Q: The target is an HxlR family transcriptional regulator from Bacteria candidate phyla, possibly a single domain of it: MKKNKCPLQEFCNELGGKWNLVILWHLTEEQTGFNDLKKTIGPISAKVLSEKLKSLKKNRLITRKTLRGNPPHVKYELTKKGQSLLPIIKILHDWGDKNL

The starting binder is a nanobody: QVQLVESGGGSVQAGGSLRLSCVASGDTFSLRVLGWFRQAPGKEREGVAALTSSGRSTYYADSVKGRFTVSLDNAKNTVYLQMNSLKPEDTALYYCAATGSSIKPRYLGLLVDYWGQGTQVTVSA

Modelled complex:
């Protein structure tokens, strides 16, 4: 494979789209189970959230853990790769808050 | 918007104690996570301790657990770092930091909105 691709284009190919960065942002919060994320993000459907979480896990940006309990429940966490995106997401969040 | 001013640094012998203060001014009710960082000469800045403004969640670096306590007095807009059983390796410039983002305290270092100017702590053997 030849190295002539723009890194920003590669970023958009992997993480572009409506929900990827939003999901990663909300994983900084205390409660990060599936239902917690759906409630916090709001308008995302359960189907779309599930698909995005699988994709983010495949890209090694998050991990999924099944926690012991009655009933058992799932917690999502950022990997180190995922955490490295947080400063970038913060800049986007703040720009959006100020300008949109 | 928000200014952070540290005080309470100084020189102390090993085994001693110090209490750092950080007074926040400006739009302080927007702050959600506050904490302390330190930087020794020739080393990278590292997180020391942080807490949510509610006080419900805290973070401590492993190197300071059991010796340092972070706390917040909302009435005075002041975050404190009580440092006990001080060691020479705690010698550093200590910075106050804060964010308006509702995040786990352990992520503060990646998401800081405001930094203080720092206060020097020197621990002699």
């Amino acid at each position: 494979m030849k190295k002539n691709k723009c890194p920003l284009q590669e970023f958009c190919n992997e993480l572009g789209g409506k929900w990827n960065l939003v999901i990663l942002w909300h994983l900084t919060e205390e409660q990060t189970g599936f239902n917690d994320l759906k409630k916090t993000i709001g308008p995302i459907s359960a189907k779309v959230l599930s698909e995005k979480l699988k994709s983010l896990k495949k890209n090694r940006l998050i991990t999924r853990k099944t926690l012991r309990g009655n009933p058992p429940h799932v917690k999502y966490e950022l990997t180190k790769k995922g955490q490295s995106l947080l400063p970038i997401i913060k800049i986007l969040h703040d720009w959006g808050d100020k300008n949109l | 918007q928000v200014q952070l001013v540290e005080s309470g640094g100084g020189s102390v012998q090993a085994g001693g104690s110090l209490r750092l203060s950080c007074v926040a001014s400006g739009d302080t009710f927007s702050l959600r996570v506050l904490g302390w960082f330190r930087q020794a000469p020739g080393k990278e800045r590292e997180g020391v301790a942080a807490l949510t403004s509610s006080g419900r969640s805290t973070y401590y670096a492993d190197s300071v657990k059991g010796r340092f306590t972070v706390s917040l007095d909302n009435a005075k807009n002041t975050v404190y770092l009580q440092m006990n059983s001080l060691k020479p390796e705690d010698t550093a410039l200590y910075y106050c930091a804060a964010t308006g983002s509702s995040i786990k305290p352990r992520y503060l270092g990646l998401l800081v909105d405001y930094w203080g100017q720092g206060t020097q702590v020197t621990v002699s053997a």

Where do they meet?

A: Mainly where the binder's CDR3 loop lies across the target's helical residues Trp25, Thr28, Gln83, Leu86, Pro87 and Lys90, and reaches a target loop carrying Glu29 and Glu30. Numbering runs sequentially along each chain, not by an antibody scheme. All structures and binding effects here are computed, not measured.

Q: Round 1 is I103D+Y107E+L110V+L111F. On the target, Ile103 touches Thr28; Tyr107 touches Thr28, Leu78, Gln83 and Leu86; Leu110 touches Pro87; and Leu111 touches Trp25, Leu86 and Lys90. What happens?

A: Predicted binding is greatly reduced, and no reliable pose emerges. Placing acids against a largely nonpolar surface is probably costly, though no single edit can be blamed.

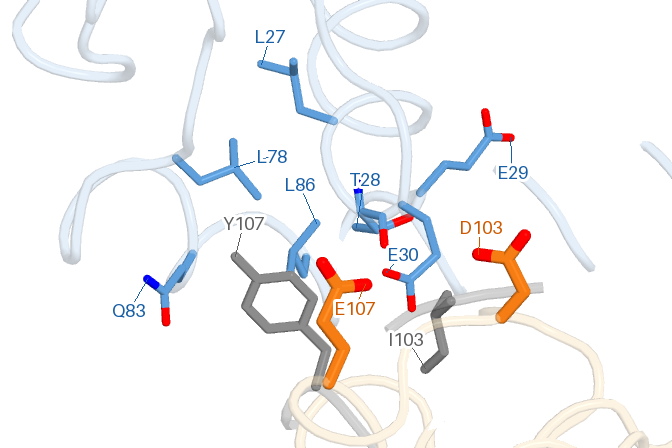
Y107E and I103D overlaid on the earlier pose near target Thr28, Leu78 and Leu86, with old side chains gray, new ones orange and target residues blue. These views use one predicted model apiece and draw its polar contacts as dashes; the description keeps to bonds found in a majority of the models.

Q: Round 2 is S101I, at a serine resting against target Trp25.

A: Predicted binding is essentially unchanged, so the serine stays. Isoleucine keeps that contact and also reaches target Lys90, without evident benefit.

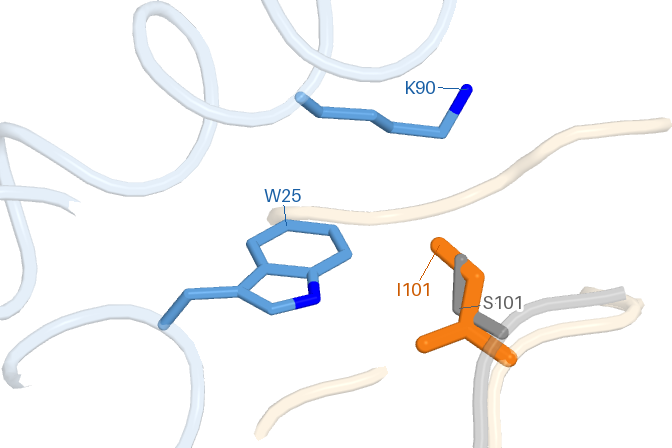
S101I beside target Trp25 and Lys90.

Q: And S101A in round 3, at that same Trp25 contact?

A: It ranks worse. Alanine makes no lasting contact with the target, perhaps because it falls short of the ring.

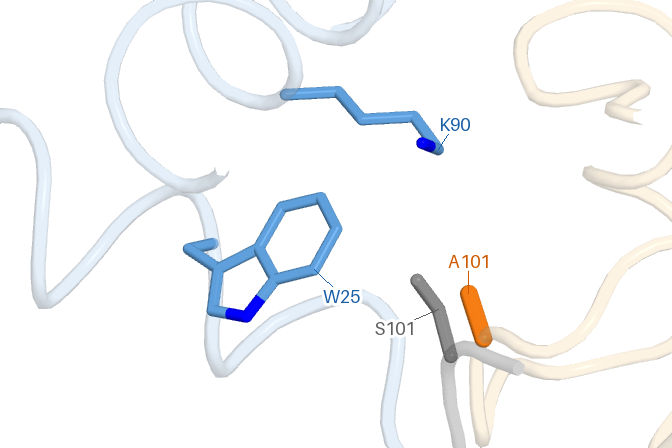
S101A beside target Trp25 and Lys90.

Q: Round 4 tries S101T there.

A: This is expected to be a weaker binder, and its placement is uncertain. Threonine keeps a hydroxyl and branches like the tolerated isoleucine, so neither feature alone explains the loss.

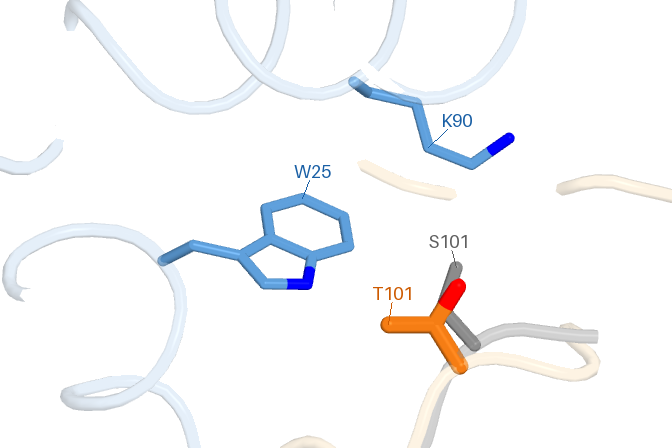
S101T beside target Trp25 and Lys90.

Q: Round 5 is D113E. Binder Asp113 forms a salt bridge with target Lys90, close to the like charge of target Asp94.

A: Predicted binding is reduced. Glutamate keeps the bridge, but binder Ser101 leaves target Trp25 while binder Lys104 settles against target Thr28. The longer side chain may shift CDR3.

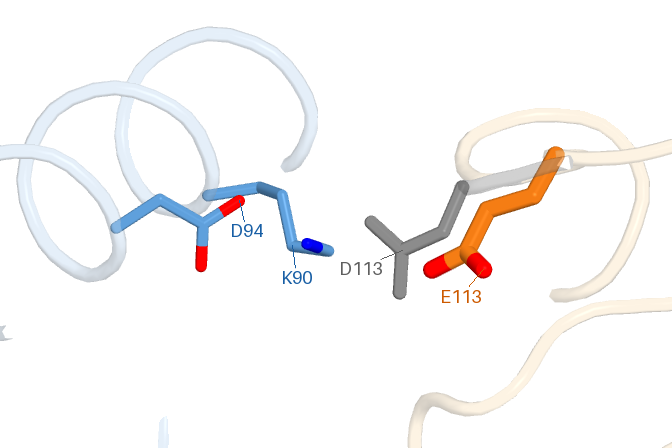
D113E with target Lys90 and Asp94.

Q: In round 6, Y107K+L110S replaces the tyrosine lying over target Thr28, Leu78, Gln83 and Leu86, and the leucine on target Pro87.

A: The pair ranks far worse, with no dependable pose. A charged chain and a small polar group probably cover this patch poorly.

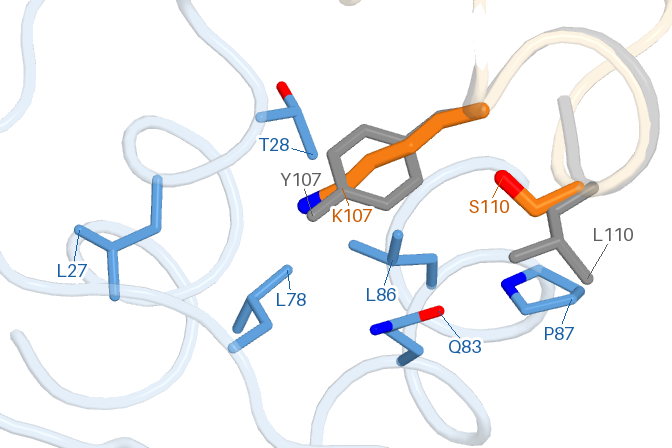
Y107K and L110S overlaid on the earlier pose near target Leu78, Leu86 and Pro87.

Q: Round 7, T99I+S102E+Y107H+L110M, changes those two again, plus Thr99, which grazes target Lys90, and Ser102, which grazes target Thr28 and Glu29.

A: A much weaker binder is expected, and it cannot be placed with confidence. Losing the tyrosine's packing may contribute, but the edits cannot be separated.

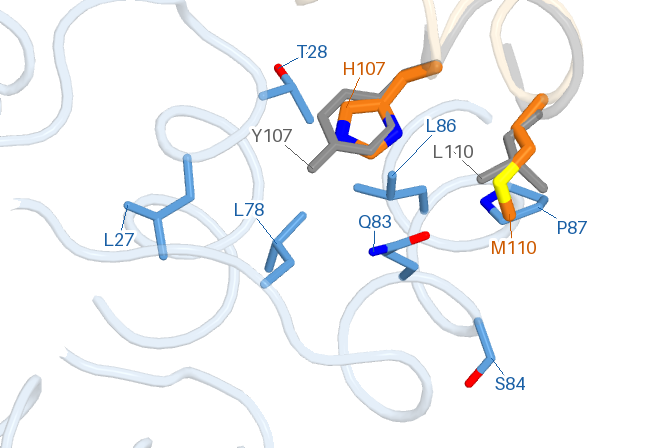
Y107H and L110M near target Thr28, Gln83, Leu86 and Pro87.

Q: Round 8 is L110W, at the leucine touching target Pro87.

A: Predicted binding is improved, and this becomes the working design. Tryptophan spreads over target Gln83, Ser84, Leu86 and Pro87 and hydrogen-bonds to Gln83, while binder Tyr107 gains a hydrogen bond to the backbone of target Leu78. The broad ring's coverage seems to outweigh losing the binder's Ser101 packing and Asp113 salt bridge.

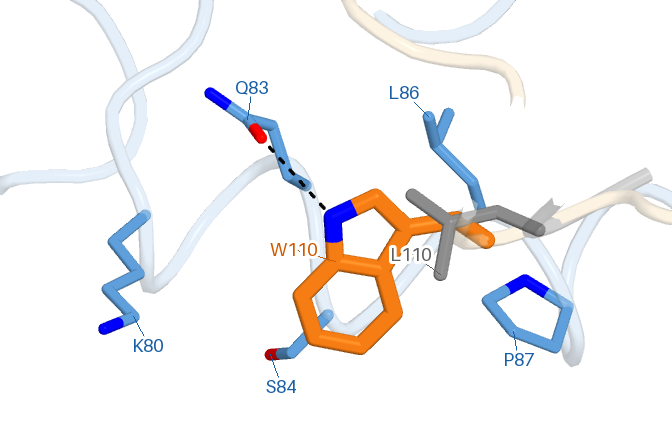
L110W with target Gln83, Ser84, Leu86 and Pro87.

Q: Round 9 is S57P+I103Y+R106Y+L111F. Ser57, in CDR2, hydrogen-bonds to target Glu30, and Arg106 forms a salt bridge with target Glu77. Ile103 meets target Thr28, and Leu111 meets target Trp25, Leu86 and Lys90.

A: It ranks far worse and has no convincing pose. Proline lacks the hydroxyl, tyrosine lacks the charge, and the new rings may crowd the interface. Any of these could matter.

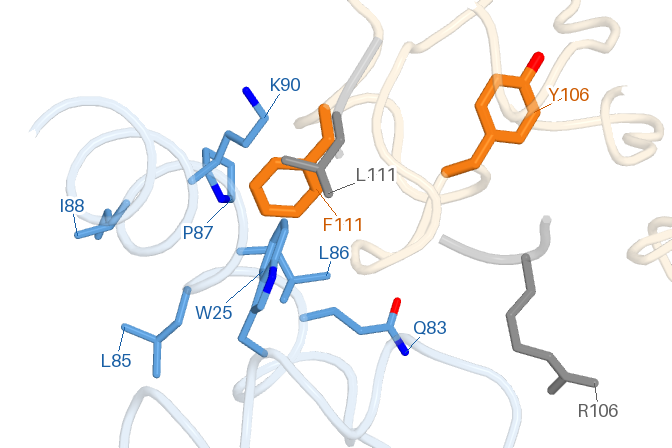
L111F and R106Y overlaid on the earlier pose, with target Trp25, Leu86 and Lys90.

Q: Round 10 makes only L111I, against target Trp25, Leu86 and Lys90.

A: Predicted binding is sharply reduced, leaving the pose unresolved. Isoleucine is as large as leucine but branches nearer the backbone, which may fit badly with the loop's present neighbors.

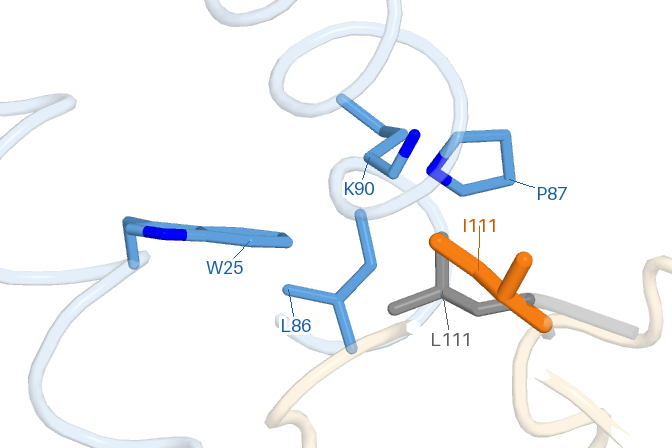
L111I overlaid on the earlier pose near target Trp25, Leu86 and Lys90.

Q: Round 11 is Y107W+W110L. Both old rings lie on target Gln83 and Leu86, with the tyrosine hydrogen-bonded to target Leu78 and the tryptophan to Gln83.

A: The variant ranks far worse, without a trustworthy pose. It undoes the gain at 110, and since the starting design docks with Leu110, tryptophan probably also fits poorly at 107.

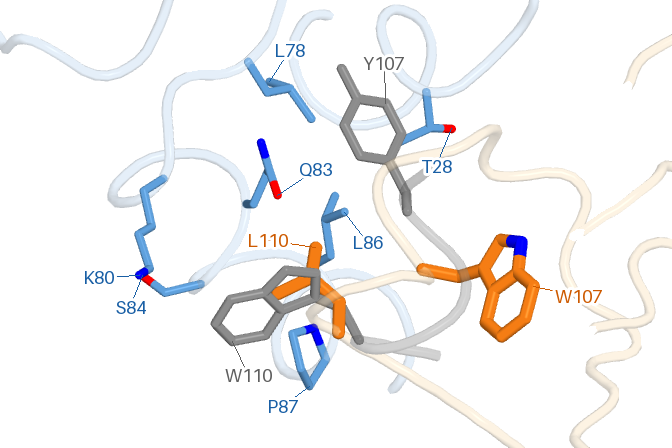
Y107W and W110L overlaid on the earlier pose near target Leu78, Gln83 and Pro87.

Q: Round 12 is S54D+S101H+L111I+V112A. Binder Ser54 and Val112 have no stable target contact, Ser101 now just brushes target Lys90, and Leu111 sits against target Trp25, Leu86 and Lys90.

A: This is expected to be a stronger binder, and all four edits enter the working design. His101 lies against target Trp25 and Lys90 and hydrogen-bonds to target Asp94. Ile111 keeps the leucine's partners, Ala112 skims Lys90, and Asp54 stays unengaged. The binder's Asp113 bridge returns, though its Tyr107 hydrogen bond goes.

Histidine is a plausible contributor, but nothing isolates it. The cost of L111I evidently depends on the surrounding sequence.

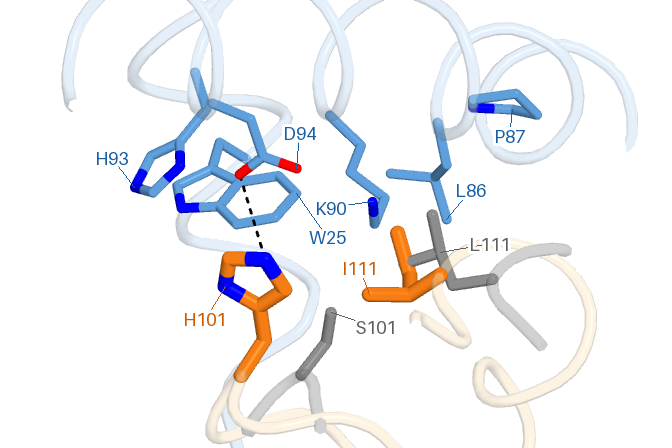
L111I and S101H with target Trp25, Leu86, Lys90 and Asp94.

Q: Round 13 tries Y107E alone, removing the ring from target Thr28, Leu78, Gln83 and Leu86.

A: Predicted binding is reduced. Glutamate still touches Thr28 and hydrogen-bonds to Gln83, but loses both leucines. That suggests nonpolar coverage is worth more here than an added polar bond.

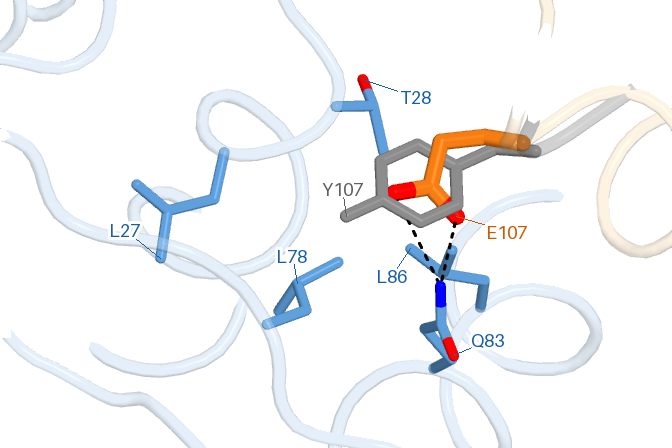
Y107E with target Thr28, Leu78, Gln83 and Leu86.

Q: Round 14 is S102T+K104R+W110N+D113S. Ser102 brushes target Glu29. Lys104 pairs backbone to backbone with target Thr28 and lies along Glu29 and Glu30. Trp110 covers target Gln83, Ser84, Leu86 and Pro87, and Asp113 bridges to target Lys90.

A: It ranks about the same and is not kept. Arg104 adds hydrogen bonds to the target backbone at Leu27, Glu29 and Tyr76. Asn110 bonds to the backbone of target Gln83 and touches Leu86, while Thr102 and Ser113 make only glancing contact. The new bonds may offset the lost packing and salt bridge.

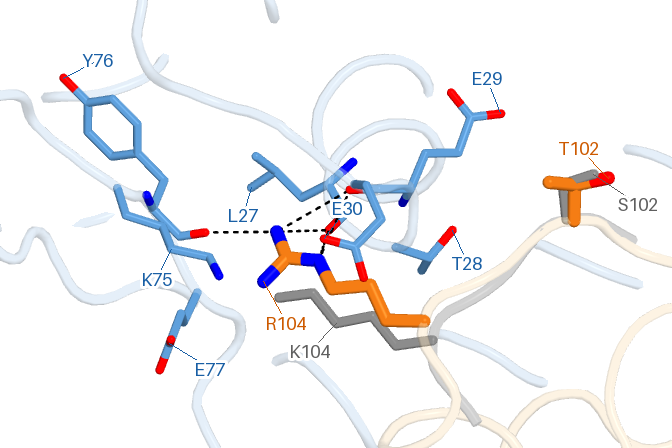
K104R and S102T with target Leu27, Thr28, Glu29 and Tyr76.

Q: Round 15 is T52E+R106K+Y107E+D113S. Thr52 grazes target Glu30, Tyr107 covers the patch around target Leu78, and Arg106 and Asp113 pair with target Glu77 and Lys90.

A: Predicted binding is greatly reduced, with no clear pose. Y107E is already unfavorable alone, and an acid near target Glu30 may add repulsion.

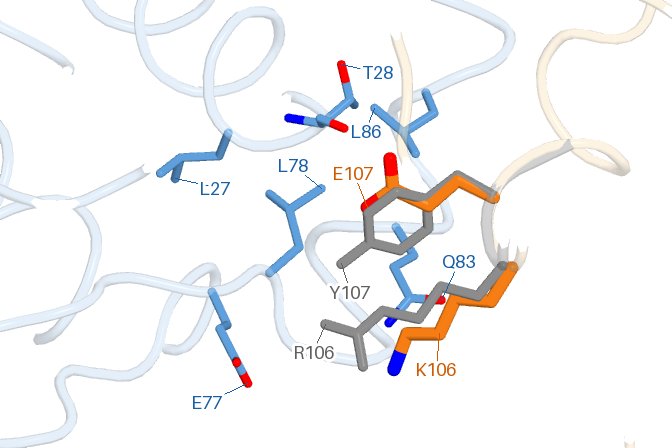
Y107E and R106K overlaid on the earlier pose near target Glu77, Leu78 and Leu86.

Q: What about R106Q in round 16, at the salt bridge to target Glu77?

A: Predicted binding is about unchanged, and the arginine stays. Glutamine holds no steady contact, and binder His101 loses its bond to target Asp94. Neither interaction appears essential, perhaps because water competes for these groups.

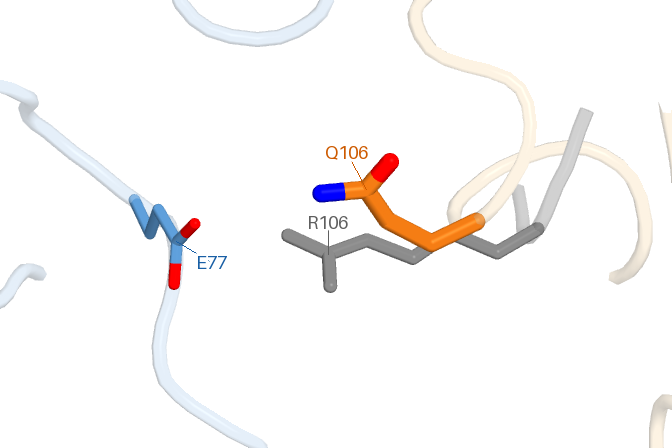
R106Q with target Glu77.

Q: Round 17 is R32K, at a CDR1 residue with no persistent target contact.

A: It ranks about level and is not adopted. Lysine keeps the charge and likewise stays off the target.

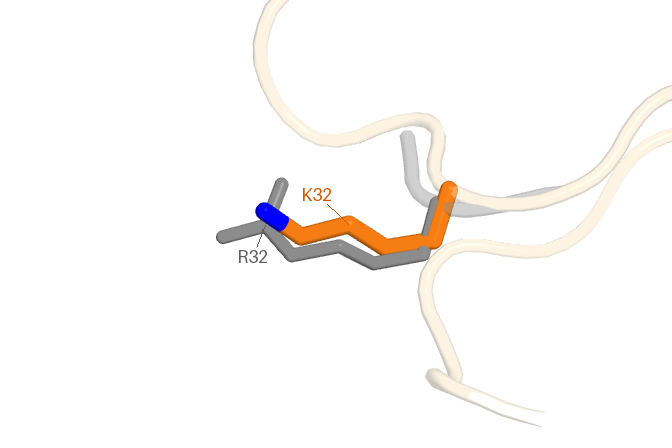
R32K, with no target residue near enough to draw.

Q: Round 18 is F29S+G109V, in CDR1 and CDR3. Neither old residue steadily touches the target.

A: It ranks better, and both edits join the working design. Neither new residue engages the target. Binder His101 loses its bond to target Asp94, and binder Trp110 leaves target Gln83 and Ser84. The contacts do not explain the gain, though altered loop shape is a possibility.

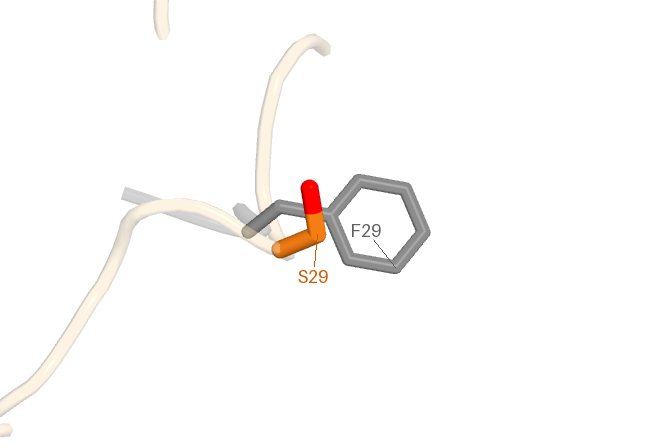
F29S, with no target residue near enough to draw.

Q: Which design comes out best overall?

A: The one carrying F29S+S54D+S101H+G109V+L110W+L111I+V112A: QVQLVESGGGSVQAGGSLRLSCVASGDTSSLRVLGWFRQAPGKEREGVAALTSDGRSTYYADSVKGRFTVSLDNAKNTVYLQMNSLKPEDTALYYCAATGHSIKPRYLVWIADYWGQGTQVTVSA

It ranks far better than the start, and its interface is predicted with moderate confidence.

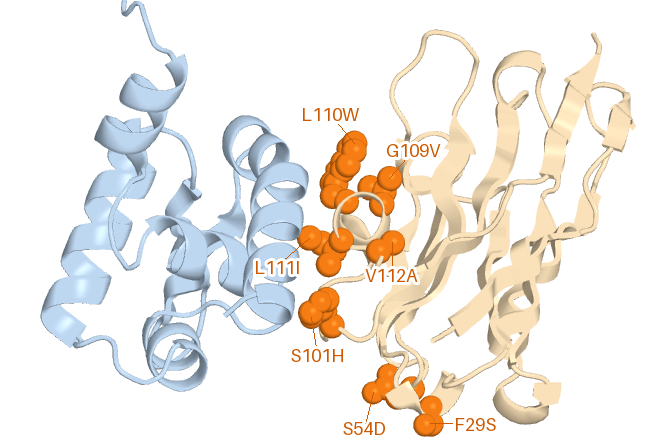
The final complex, with the target pale blue, the binder pale orange and side chains that differ from the start as orange spheres.

Q: What does this target want from a binder?

A: The predictions favor broad nonpolar coverage from CDR3: tyrosine at 107 over target Thr28, Leu78, Gln83 and Leu86, and tryptophan at 110 on target Leu86 and Pro87. Near target Trp25 and Lys90, they favor an aliphatic residue at 111, with isoleucine succeeding only alongside His101 and its companion edits. At 113, aspartate is preferred to glutamate for pairing with Lys90.

At the other edge, the best design keeps binder Ile103 and the Lys104 backbone against target Thr28, and binder Ser57 bonded to target Glu30, although none is tested alone. The binder's Arg106 salt bridge looks dispensable.

The predictions argue against alanine or threonine at 101, against assuming that similar side chains are interchangeable, and above all against replacing Tyr107, since every variant that does so ranks worse.